Q: The target is the pentacotripeptide-repeat region of a PRORP domain-containing protein from wheat, Triticum aestivum.

Target sequence: MMEHNGLTPDEQSYTVLTGALCKAGRREEAYSFLVRKGVPLTKIQYTTLIDGFSKAGNSDIAAALIESMVSEGCTPDKYTYSVLLHALCKQKKLREAFPILDQMTQRGIKCTTVAYTTLMNEMLREGKEDRAKRMFDEMVS

Starting antibody Fv, numbered sequentially along each chain: VH: EVQLVESGGGLVQPGGSLRLSCAASGFSIQFFTMHWVRQAPGKGLEWVAATDLRTGRKTYADSVKGRFTISADTSKNTAYLQMNSLRAEDTAVYYCARGNPIAPGSMAYWGQGTLVTVSS VL: DIQMTQSPSSLSASVGDRVTITCRASQSIGRSLAWYQQKPGKAPKLLIYSASYLQSGVPSRFSGSRSGTDFTLTISSLQPEDFATYYCQQHYSLSTFGQGTKVEIK

Nothing here rests on measurement; all structures and outcomes are predicted.

Q: What does heavy F31Y with light Y53F do?

A: Predicted affinity falls sharply. In the starting design, heavy F31 nestles among target E28, Y31, F53, I61 and L65, while light Y53 lies against target F98 and P99 and hydrogen-bonds to D102. The variant has no reliable pose. Adding a hydroxyl in a largely nonpolar pocket could hurt, as could removing one that bonds.

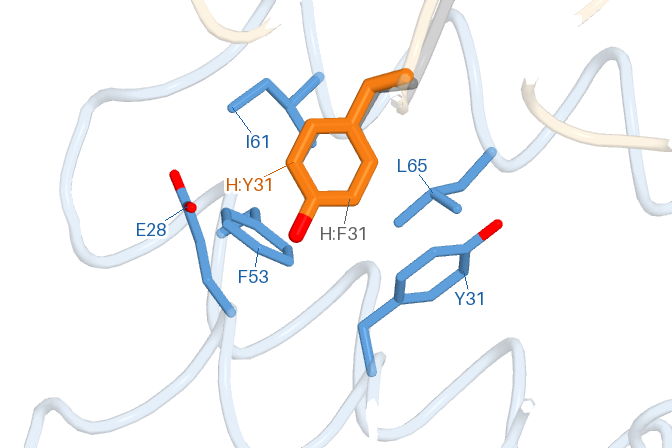
Heavy F31Y overlaid on the earlier pose near target E28, Y31, F53, I61 and L65, with the old side chain gray, the new orange and target residues blue. These views use one predicted model apiece and draw its polar contacts as dashes; the text counts only contacts that most of the models share.

Q: And heavy S28K/light L54Q?

A: This is expected to be a much weaker binder. Heavy K28 rests against target E28, which the serine only grazed. Light Q54 trades leucine's packing against target R95 for hydrogen bonds, and heavy T55 reaches target E72. These contacts do not explain the loss, so the starting design stays the template despite them.

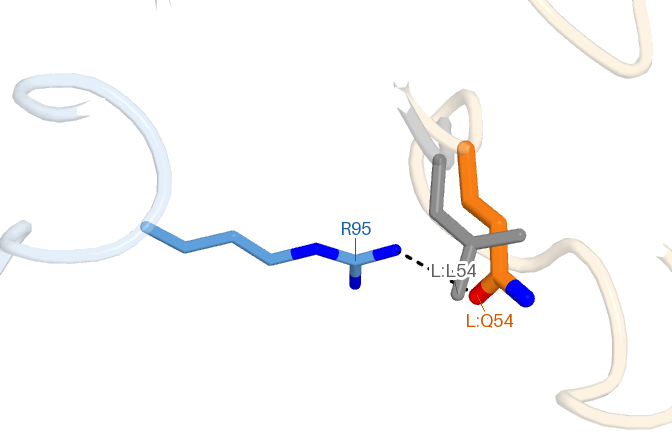
Light L54Q beside target R95.

Q: How does light Y49T/S56I fare?

A: It comes out far behind in the prediction. Light Y49, a framework residue, covered target P99, whereas light S56 only brushed target R95. Losing an aromatic ring against proline is a plausible cause, but the new pose is uncertain and the substitutions cannot be separated.

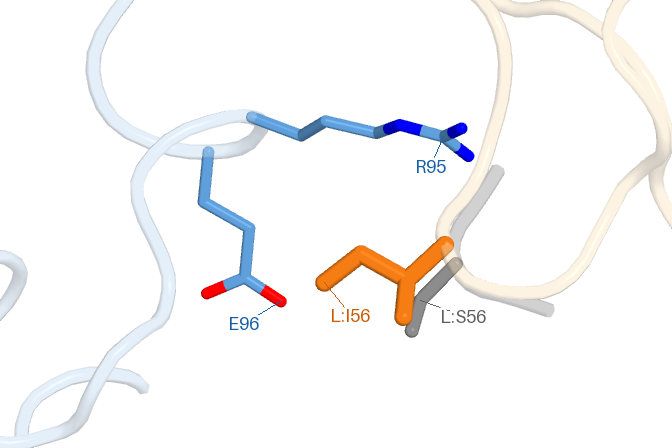
Light S56I overlaid on the earlier pose near target R95 and E96.

Q: What about heavy K58T/P104I?

A: Computed binding goes up, and this becomes the template. Heavy I104, in CDR-H3, leans against target E67, where proline had no lasting contact. Heavy position 58 makes no stable contact with either side chain. This step alone cannot tell which substitution helps.

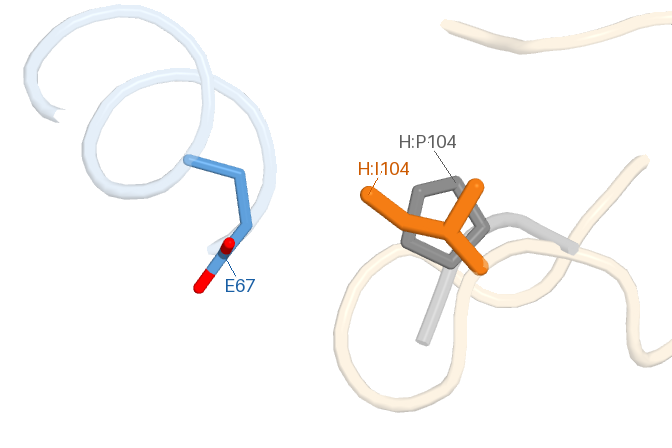
Heavy P104I beside target E67.

Q: What happens with heavy T55R/light R31T?

A: Predicted affinity rises, so both join the template. Heavy T55 had no steady partner, but the long, positive arginine forms a salt bridge with target E67 and a hydrogen bond to S71. Heavy I102 also gains contact with target A63. Light position 31 has no regular partner before or after. The arginine is the likelier contributor, though it is not tested alone.

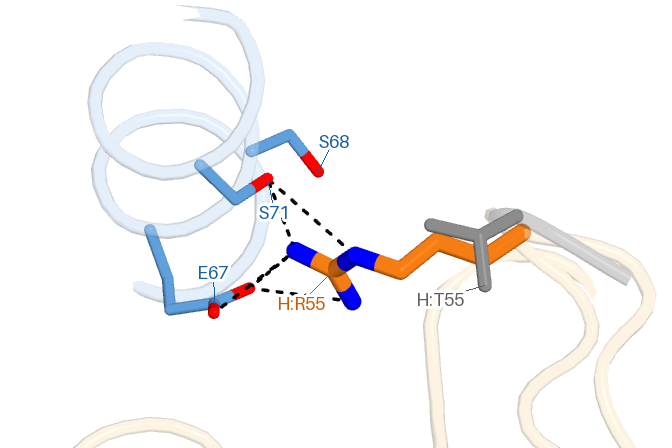
Heavy T55R with target E67, S68 and S71.

Q: What follows from heavy I102R/light Y49M?

A: Computed binding stays about level, and the template is unchanged. Heavy I102 sat against target A63, P99 and I100; arginine keeps I100, adds E96 and forms a salt bridge with D60. Light M49 still covers target P99. Heavy F32 and P101 gain contacts, but light Y53 loses its hydrogen bond to target D102, and heavy D52 comes near the like-charged target E67. Gains and losses may cancel.

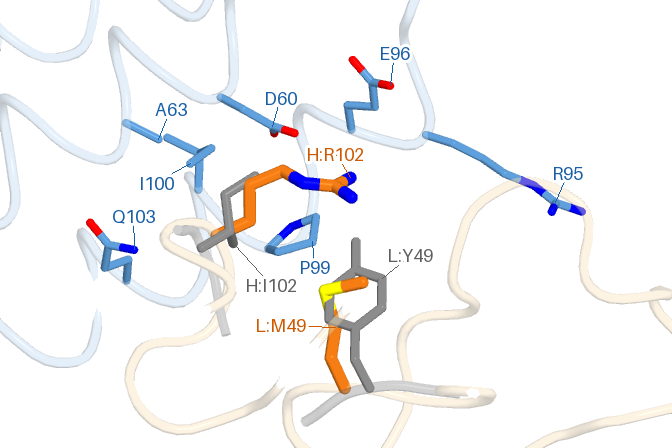
Heavy I102R and light Y49M among target D60, A63, R95, E96, P99, I100 and Q103.

Q: What does light Y53K do?

A: It is predicted to bind worse. Tyrosine lay against target F98 and P99 and bonded to D102, while lysine only skims D102 and Q106. Light L54 and Q55 also lose target R95, and heavy I102 loses target A63. A charge complementary to D102 apparently cannot replace the ring's fit.

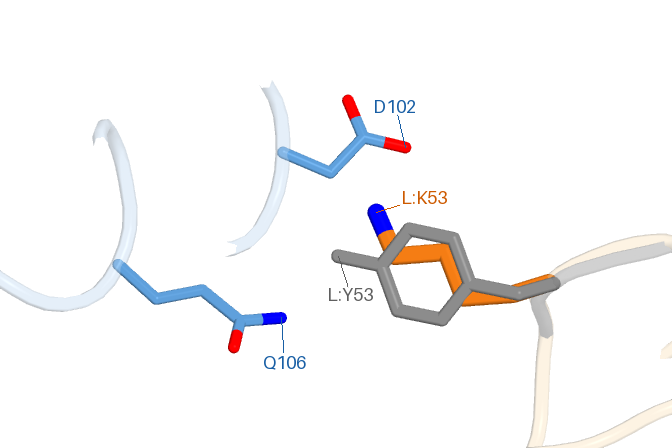
Light Y53K near target D102 and Q106, with the old binder overlaid on the new pose.

Q: And light Y53Q/S56A?

A: The pair comes out behind in the prediction. Light Q53 just brushes target D102, and light A56 gives up serine's faint contact with target R95 and E96. The same neighboring contacts vanish as with lysine, suggesting that the tyrosine helps seat CDR-L2.

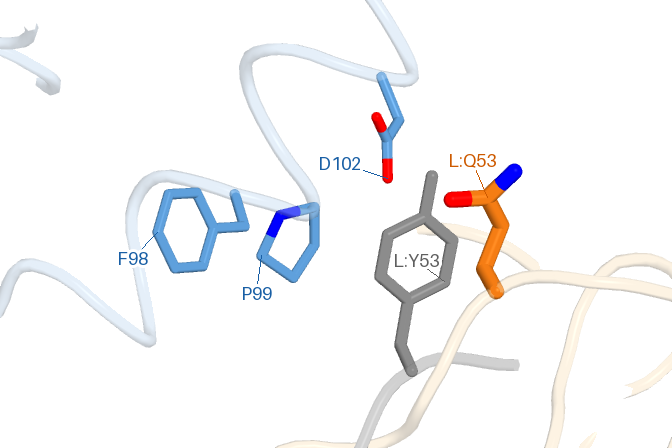
Light Y53Q with target F98, P99 and D102.

Q: How about heavy F32Y?

A: Computed binding drops steeply. The ring still meets target D60 and I61, and its new hydroxyl bonds to D60. However, heavy P101 loses target A63, and light V58 loses a backbone hydrogen bond to target R95. Accommodating the hydroxyl may shift the interface at a cost greater than the new bond repays.

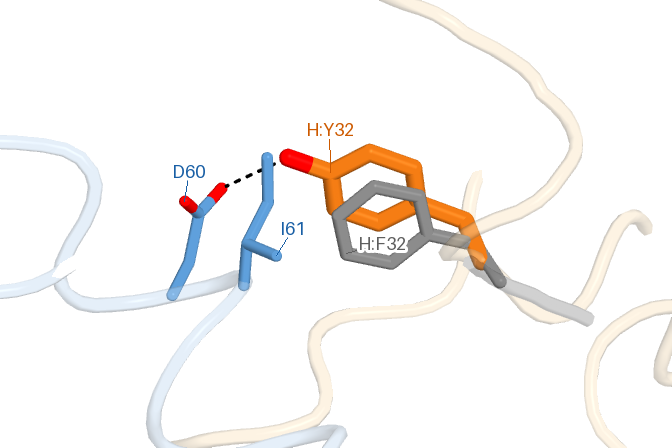
Heavy F32Y beside target D60 and I61.

Q: What comes of heavy I102G/I104S?

A: The variant is expected to be a weaker binder. Heavy G102 gives up isoleucine's contacts with target A63, P99 and I100, and heavy S104 no longer holds against target E67. Lost nonpolar surface is a likely reason, and glycine may also loosen the loop.

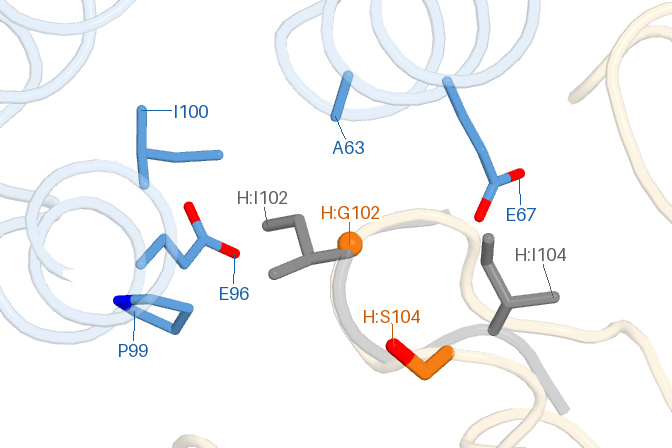
Heavy I102G and I104S near target A63, E67, E96, P99 and I100.

Q: What is the effect of heavy S28G/F31H?

A: Predicted affinity falls a long way. Heavy G28 loses only a glancing contact with target E28. Heavy H31 hydrogen-bonds to that glutamate and keeps target Y31 and I61, but loses F53 and L65. The smaller, more polar ring probably suits this pocket poorly, though glycine may share the blame.

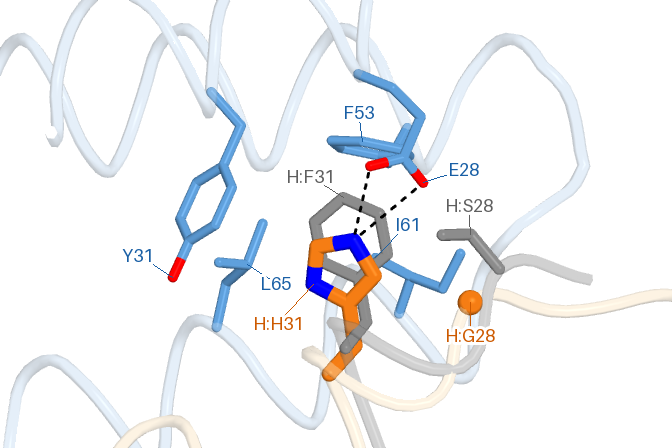
Heavy F31H and S28G with target E28, Y31, F53, I61 and L65.

Q: And heavy I102T?

A: It is predicted to bind worse. Where isoleucine pressed against target A63, P99 and I100, threonine only grazes A63, I100 and Q103. Heavy R55 gains a hydrogen bond to the backbone of target E67, while light Q55 loses its backbone bond to target R95. Threonine is branched like isoleucine, but seems too short to cover this patch.

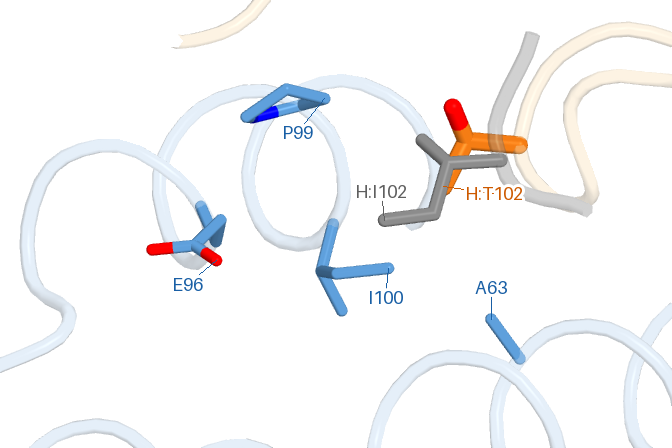
Heavy I102T near target A63, E96, P99 and I100.

Q: Where does heavy F31A/light L54K land?

A: Far behind in the prediction, with no dependable pose. Alanine removes the ring that filled the pocket around target Y31, F53 and I61. Lysine puts a positive charge where leucine lay against the positive target R95. Either could be damaging.

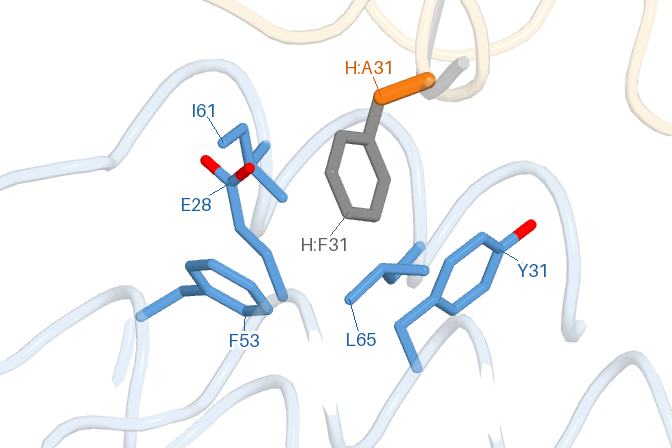
Heavy F31A overlaid on the earlier pose near target E28, Y31, F53, I61 and L65.

Q: What about heavy F32E/I102F?

A: This variant is predicted to bind much worse, and its placement is uncertain. Heavy F32 lay against target D60 and I61, so glutamate could bring charge repulsion as well as lost packing. Phenylalanine may also crowd isoleucine's spot by target A63, P99 and I100.

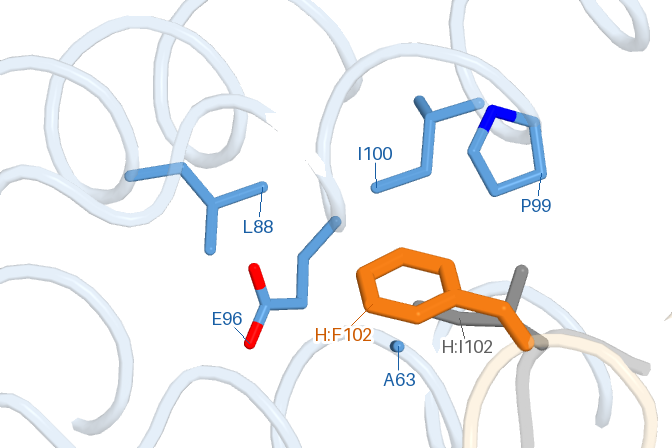
Heavy I102F overlaid on the earlier pose near target A63, L88, E96, P99 and I100.

Q: What does heavy I104P do?

A: Predicted affinity rises, and the substitution is kept. The restored proline only brushes target E67, where isoleucine made fuller contact, so packing does not explain the gain. Proline may steady CDR-H3. The earlier gain from heavy K58T/P104I might therefore have come from K58T, although the template has changed since.

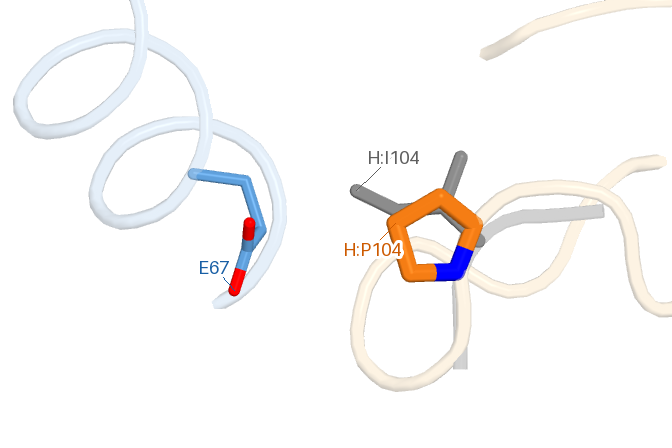
Heavy I104P beside target E67.

Q: Which design is best overall?

A: The one carrying heavy T55R/K58T and light R31T. It has a confidently modelled interface and is expected to bind far better than the start.

Final sequence: VH: EVQLVESGGGLVQPGGSLRLSCAASGFSIQFFTMHWVRQAPGKGLEWVAATDLRRGRTTYADSVKGRFTISADTSKNTAYLQMNSLRAEDTAVYYCARGNPIAPGSMAYWGQGTLVTVSS VL: DIQMTQSPSSLSASVGDRVTITCRASQSIGTSLAWYQQKPGKAPKLLIYSASYLQSGVPSRFSGSRSGTDFTLTISSLQPEDFATYYCQQHYSLSTFGQGTKVEIK

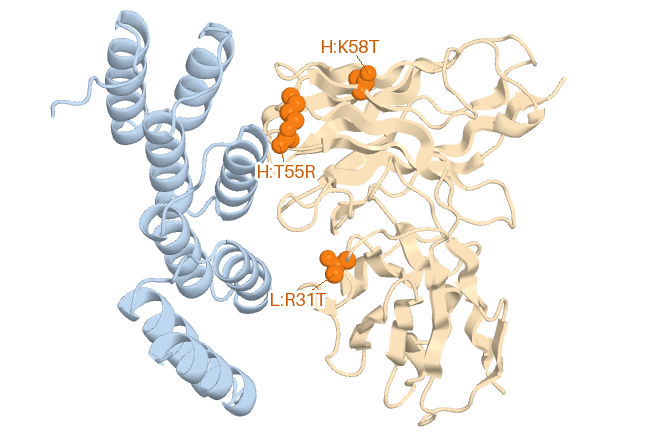
The final complex, with the target pale blue, the binder pale orange and side chains that differ from the start as orange spheres.

Q: What does this target want from a binder?

A: The predictions favor nonpolar contact with its helices, edged by polar bonds. That means phenylalanine at heavy 31 against target Y31, F53 and I61, and at heavy 32 against target D60, I61 and A64. Heavy 102 needs enough side chain to cover target I100, with isoleucine preferred to threonine. Light Y53 supplies both a ring for target F98 and P99 and a hydroxyl for D102. Light Y49 also covers P99, and light L54 rests against target R95. Methionine at light 49 and arginine at heavy 102 are tolerated together.

Heavy arginines provide polar links: R98 pairs with target D60, R54 bonds to target S68 and the A64 backbone, and R55 bonds to target S71, although its E67 salt bridge is absent from the final model. Proline is favored over isoleucine at heavy 104.

The predictions argue against shrinking the nonpolar anchors, replacing light Y53 with a flexible polar residue, or adding polarity at heavy 31 and 32, even when that creates a hydrogen bond.